Engineer: The target is a resolvase HTH domain-containing protein from Acinetobacter: MSGQPVPLEKLFKQMAETMQAEQNKFDQAVYQSASPTQKKRMLQNCYDNGIKVPDISKKTGVPESTIYSKIKTRGKK

The starting nanobody, numbered sequentially along its chain, is: QVQLVESGGGLVQAGGSLRLSCAASGRDISNLLMGWFRQAPGKEREFVAAIDDGDGSTYYADSVKGRFTISRDNAKNTVYLQMNSLKPEDTAVYYCAARPSFFVRVTRSTKVYWGQGTQVTVSS

In silico complex, binder last:
Amino acid sequence: MSGQPVPLEKLFKQMAETMQAEQNKFDQAVYQSASPTQKKRMLQNCYDNGIKVPDISKKTGVPESTIYSKIKTRGKK
Amino acid sequence: QVQLVESGGGLVQAGGSLRLSCAASGRDISNLLMGWFRQAPGKEREFVAAIDDGDGSTYYADSVKGRFTISRDNAKNTVYLQMNSLKPEDTAVYYCAARPSFFVRVTRSTKVYWGQGTQVTVSS
Repeated sequence: MSGQPVPLEKLFKQMAETMQAEQNKFDQAVYQSASPTQKKRMLQNCYDNGIKVPDISKKTGVPESTIYSKIKTRGKK
Repeated sequence: QVQLVESGGGLVQAGGSLRLSCAASGRDISNLLMGWFRQAPGKEREFVAAIDDGDGSTYYADSVKGRFTISRDNAKNTVYLQMNSLKPEDTAVYYCAARPSFFVRVTRSTKVYWGQGTQVTVSS
């Protein structure tokens, strides 16, 4: 505490990056611990609620190709 | 907007048991994904267990499967972690965590609420 002061701006940036990393780890850990049936259900729910597959991939750590293989997408007519 | 307070930690011999509690306030946990993480000195925080806000499905890290049980009591707004067959490797600060579900009641929120932690020490 009596050492070097940390610039407030740098402290806020470090806090934001740490919080985002922890949030991603929670979602990733839950997905990874889920059964195959639960994994399909989780991904399908995200897709059906309008979350784009690239964003699902970023939040879960699951490759987009794997997500597409596990969900039913809206097909073109 | 959610405050989480952990309790039940302590010193226990290897092979023993502890039950951790996480009392929530400010928000009803029935709509939250609730979980436990732990952090040993010098290591990154790691996932332990979670219980979802849907059908009550539970999720466990491989290192604790069969030994730990997560449960919730929505009437008391409290989540529990029953820890059995404790090992020295389980020594850590245990943190309760809550967030709006990403998978069951899908939300774009990224906010995770954390407690301040409770120390569990397992002596050999």

Where does it sit?

Analyst: On a mostly helical surface. Binder L33, F37, A97, R99 and V112 gather around target F26, while CDR2 and CDR3 reach target V30, M42 and C46. All structures and outcomes here are computed estimates, and none has been measured.

Engineer: Do R99->L and S109->D, both in CDR3, help or hurt?

Analyst: They are predicted to hurt. R99 packs against target F26 and forms a salt bridge with D27, while S109 has no steady contact. Leucine cannot make that bridge, a plausible cost, but the changes come together and the new pose is uncertain.

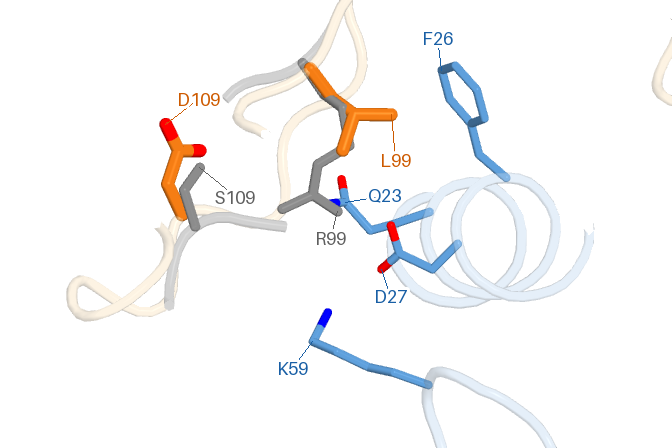
R99->L and S109->D near target F26 and D27, with old side chains gray, new ones orange and target residues blue. Only one of the repeated predictions is pictured each time, with dashes for its possible hydrogen bonds; some don't hold up in repeat predictions, and the text doesn't count them.

Engineer: Do Y59->L in CDR2 and R108->F in CDR3 compromise binding?

Analyst: Yes, the predicted loss is large. Binder Y59 covers target V30, S33, A34 and M42, whereas R108 only grazes G50. Losing the ring is the natural suspect, though no reliable pose emerges and neither change is isolated.

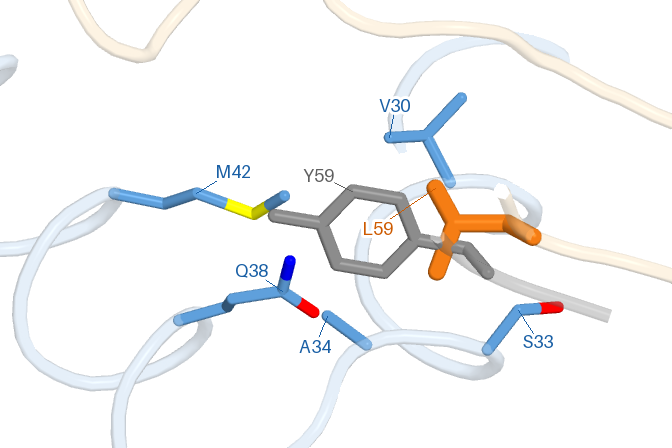
Y59->L beside target V30, S33, A34 and M42.

Engineer: Estimate whether Y59->N alone improves, impairs or maintains binding.

Analyst: It likely impairs it. The pose is uncertain, but a small polar amide seems a poor cover for that largely nonpolar patch.

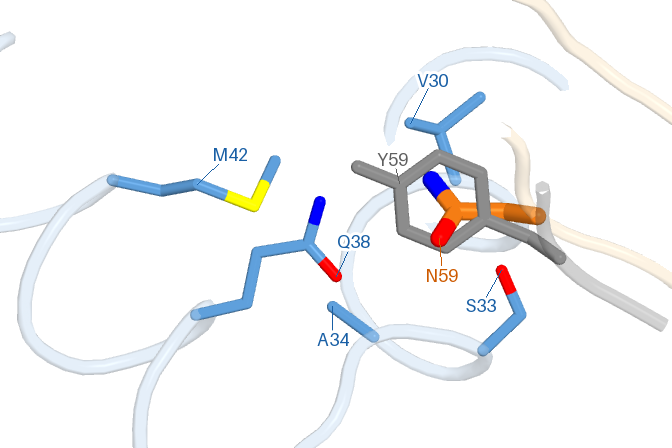
Y59->N beside target V30, A34 and M42.

Engineer: Quick check on Y59->S: gain, loss or wash?

Analyst: A predicted loss, again without a dependable pose. Serine keeps a hydroxyl but presumably lacks the ring's reach and packing surface.

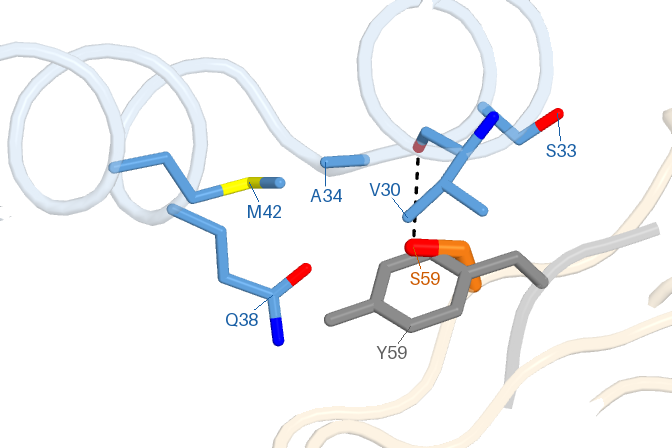
Y59->S with target V30, S33 and M42.

Engineer: Does Y59->R help or hurt?

Analyst: It is expected to hurt. The placement is unresolved, but arginine has ample reach, so length alone seems insufficient.

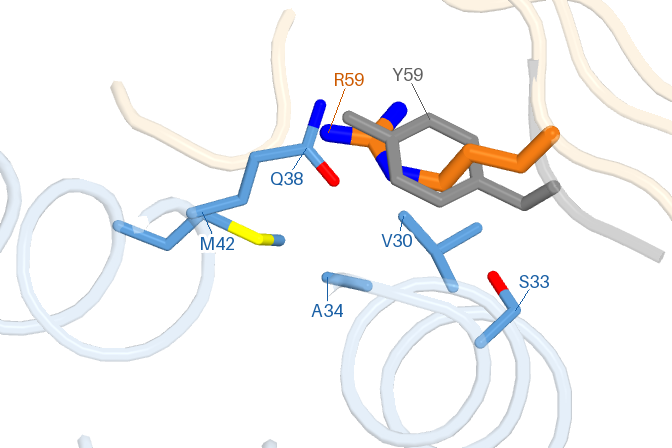
Y59->R with target V30, Q38 and M42.

Engineer: Does Y59->K compromise binding?

Analyst: Yes, heavily in the prediction, and no trustworthy pose shows why it fares worse than arginine. These replacements together suggest that the patch prefers a broad aromatic face.

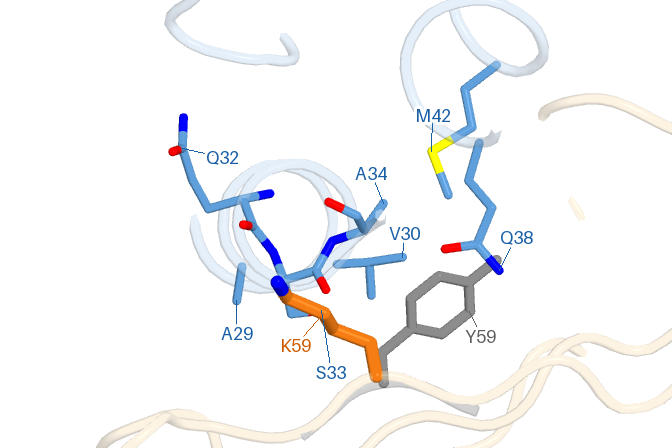
Y59->K, laid onto the earlier design's pose, near target V30, A34 and M42.

Engineer: What is your estimate for R99->Y?

Analyst: It likely impairs binding. A ring could in principle pack on target F26, but like leucine it cannot pair charges with D27. That explanation is tentative, since the pose is uncertain.

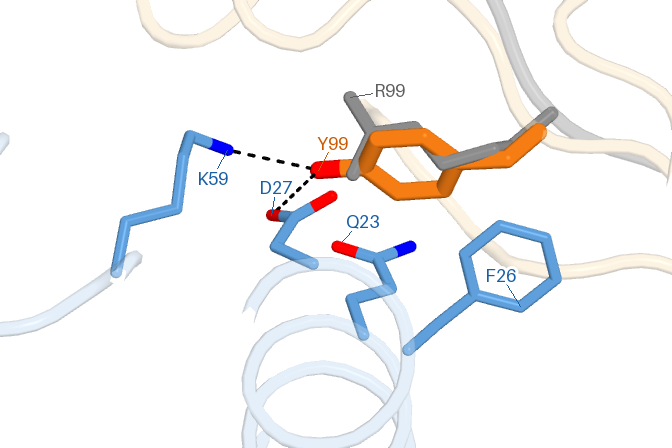
R99->Y near target F26 and D27.

Engineer: F103->V with T110->S, both in CDR3: gain, loss or wash?

Analyst: A predicted gain, so both carry forward. F103 packs on target D27, V30, M42 and T60 and makes a backbone hydrogen bond to N45; V103 instead lies against N45, C46 and N49. S110 keeps threonine's backbone bond to target Q23 but drops the side-chain one. Binder F102 picks up target M42 and a backbone bond to K59, while leaving I51. A smaller neighbor may let F102 settle in, though neither change can claim the credit alone.

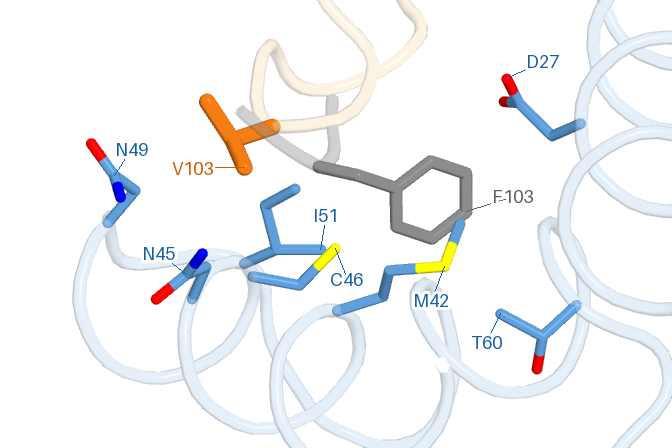
F103->V among target D27, M42, N45, C46 and N49.

Engineer: Does R105->P in CDR3 help or hurt?

Analyst: It is predicted to help, and it joins the best design so far. Arginine only brushes target I51, whereas proline's nonpolar ring packs against it. Binder V104 gains a backbone hydrogen bond to target K59, and S110 a side-chain bond to Q23. Proline may also steady the loop.

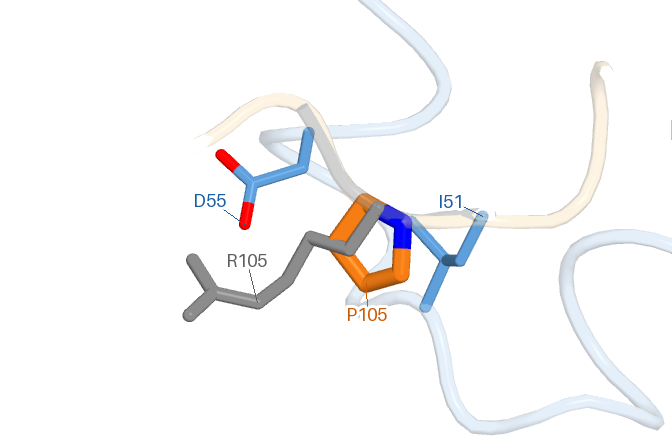
R105->P near target I51 and D55.

Engineer: Do S57->G and Y59->V in CDR2 compromise the best design so far?

Analyst: Yes, predicted binding falls. Position 57 loses its faint touch on target Q38 and R41. Binder Y59 by now spans target V30, A34, Q38 and M42; valine reaches V30, S33 and A34 but misses Q38 and M42. That fits a need for the ring, although glycine may contribute.

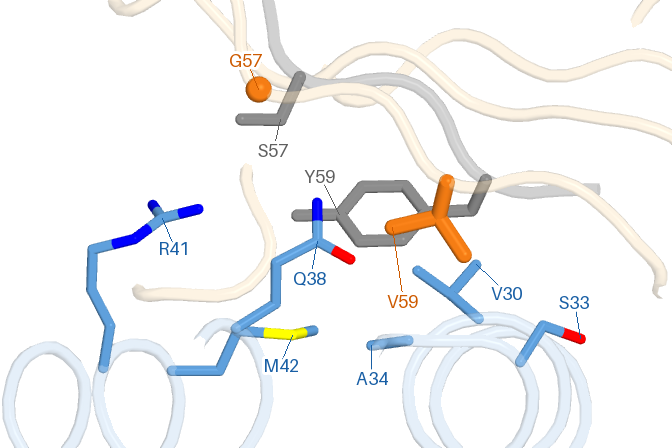
S57->G and Y59->V near target V30, Q38, R41 and M42.

Engineer: Estimate the effect of G35->T in CDR1 with S110->R.

Analyst: They likely impair binding severely. T35 packs on target F26, which glycine hardly reaches. R110 keeps the backbone bond to target Q23 but loses the side-chain one, and binder R99 loses its bond to Q23's backbone. Either larger residue might crowd the interface, but the contacts do not account for so large a drop.

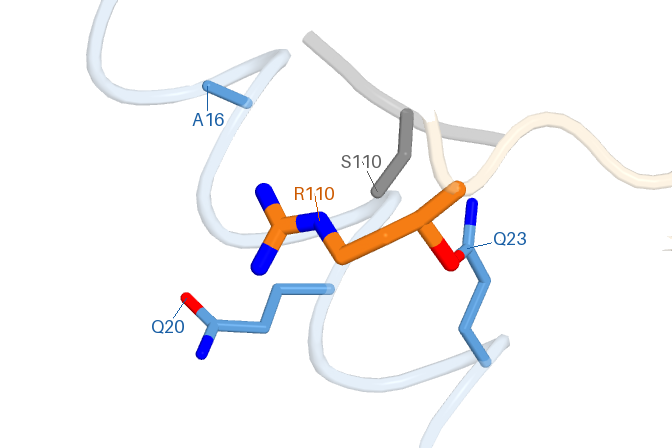
S110->R near target A16, Q20 and Q23.

Engineer: F102->I in CDR3: gain, loss or wash?

Analyst: A large predicted loss. F102 packs on target D27, M42, C46 and K59. Isoleucine keeps D27, M42 and the backbone bond to K59, but no longer packs on C46 or K59. Binder V104 and V106 lose contacts too. Hydrophobicity alone seems inadequate; the flat ring probably fills this pocket and positions the loop.

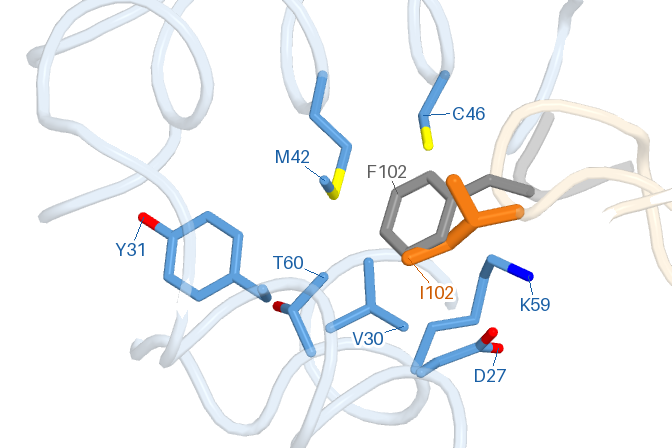
F102->I among target D27, M42, C46 and K59.

Engineer: Does K111->R in CDR3 help or hurt?

Analyst: Neither, by prediction, so lysine stays. Both pack on target M19, presumably through their similar aliphatic stems.

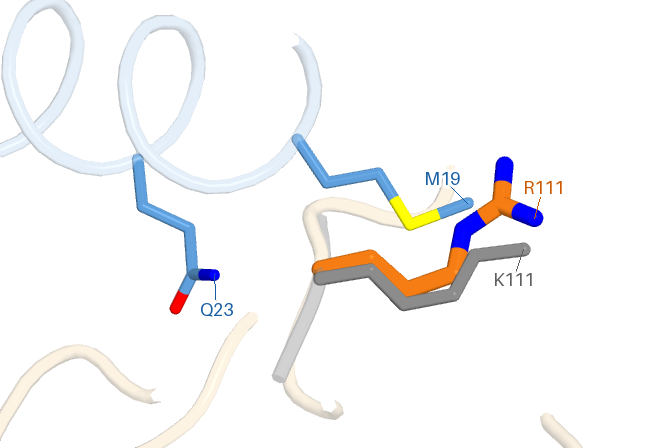
K111->R near target M19 and Q23.

Engineer: Does M34->V in CDR1 compromise binding?

Analyst: No, it is a predicted improvement, and it is kept. Either residue only skims target F26. Elsewhere, binder F47, R99 and V106 gain packing on target S33, D27 and N24 respectively, while R99's bond to target Q23, F102's packing on K59 and V104's bond to K59 disappear. The benefit may be indirect, through the nanobody's core; these mixed shifts do not explain it.

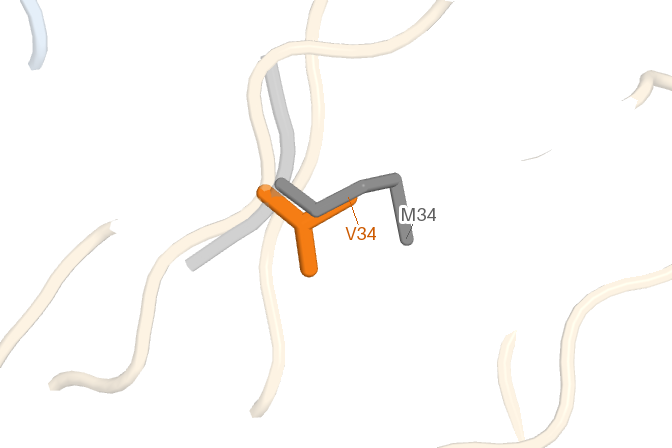
M34->V, with no target residue close enough to be drawn.

Engineer: What is your estimate for R99->K?

Analyst: It likely improves binding, and it carries forward. Lysine keeps the salt bridge to target D27 and the packing on F26 and D27, and packs on Q23 where arginine hydrogen-bonds. Both sit near the like charge of target K59. Binder F102 and V104 recover their contacts with K59. Taken with leucine and tyrosine, this suggests that positive charge matters and that the slimmer tip fits better.

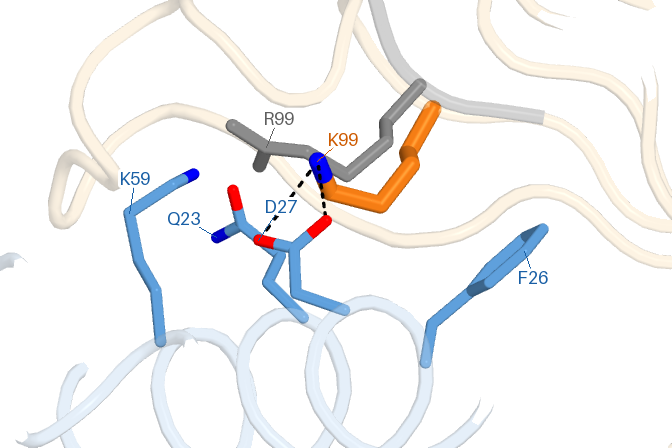
R99->K among target Q23, F26, D27 and K59.

Engineer: F102->N with K111->T: gain, loss or wash?

Analyst: A large predicted loss. F102 leaves its pocket of target D27, Y31, M42, C46 and K59, K111 leaves M19, and neither replacement makes steady contact. The isoleucine round points to the missing ring, though threonine's share is unknown.

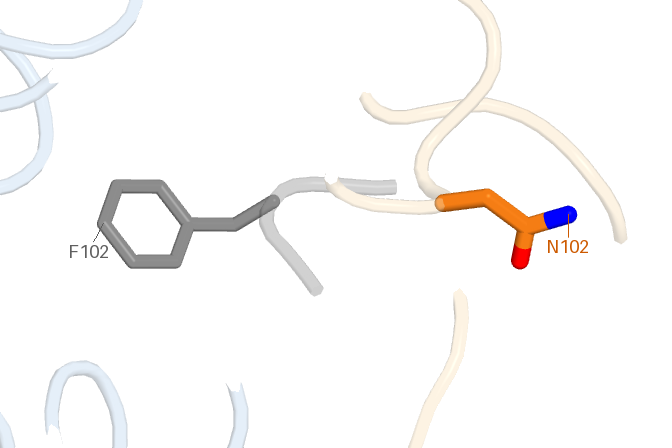
F102->N, with the old binder laid onto the new pose and no target residue close enough to be drawn.

Engineer: Does A98->P in CDR3 help or hurt?

Analyst: It is predicted to hurt. Alanine's marginal contact with target F26 goes, binder A97 also loses F26, and K99 loses target Q23, although F102 gains T60. Proline may distort the base of the loop.

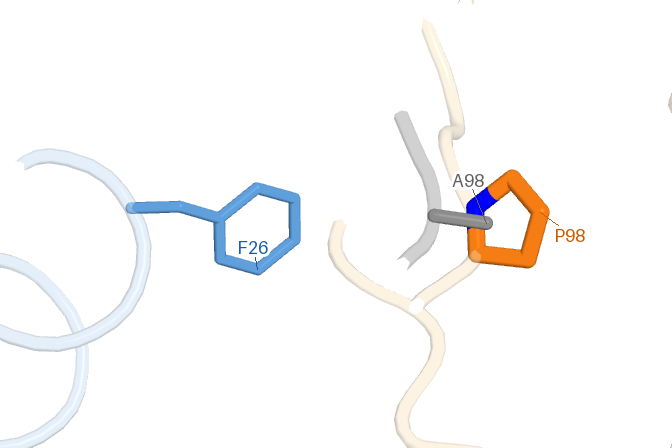
A98->P near target F26.

Engineer: Which design is best overall?

Analyst: The one carrying M34->V, R99->K, F103->V, R105->P and T110->S. It is predicted to bind far better than the start, with a confidently modelled interface: QVQLVESGGGLVQAGGSLRLSCAASGRDISNLLVGWFRQAPGKEREFVAAIDDGDGSTYYADSVKGRFTISRDNAKNTVYLQMNSLKPEDTAVYYCAAKPSFVVPVTRSSKVYWGQGTQVTVSS

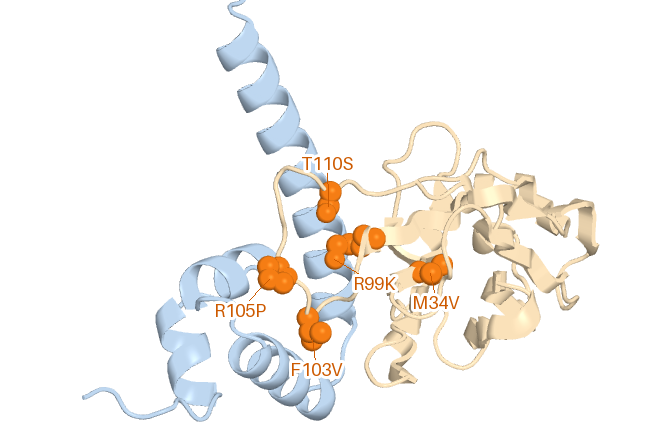
The final complex, with the target pale blue, the binder pale orange and side chains that differ from the start as orange spheres.

Engineer: What does this target want from a binder?

Analyst: The predictions favor aromatic rings at binder Y59, over target V30, A34, Q38 and M42, and at binder F102, in the pocket around target M42 and C46. They favor a positive charge at binder 99 facing target D27, with lysine ahead of arginine. Target F26 is enclosed by binder L33, F37, A97 and V112, while CDR3 backbone hydrogen bonds hold target Q23 and K59.

They also favor proline at binder 105 against target I51, valine at 34, and V103 with S110 as a pair; 111 accepts lysine or arginine. They weigh against giving up either ring, removing the charge at 99, placing proline at 98, or combining T35 with R110.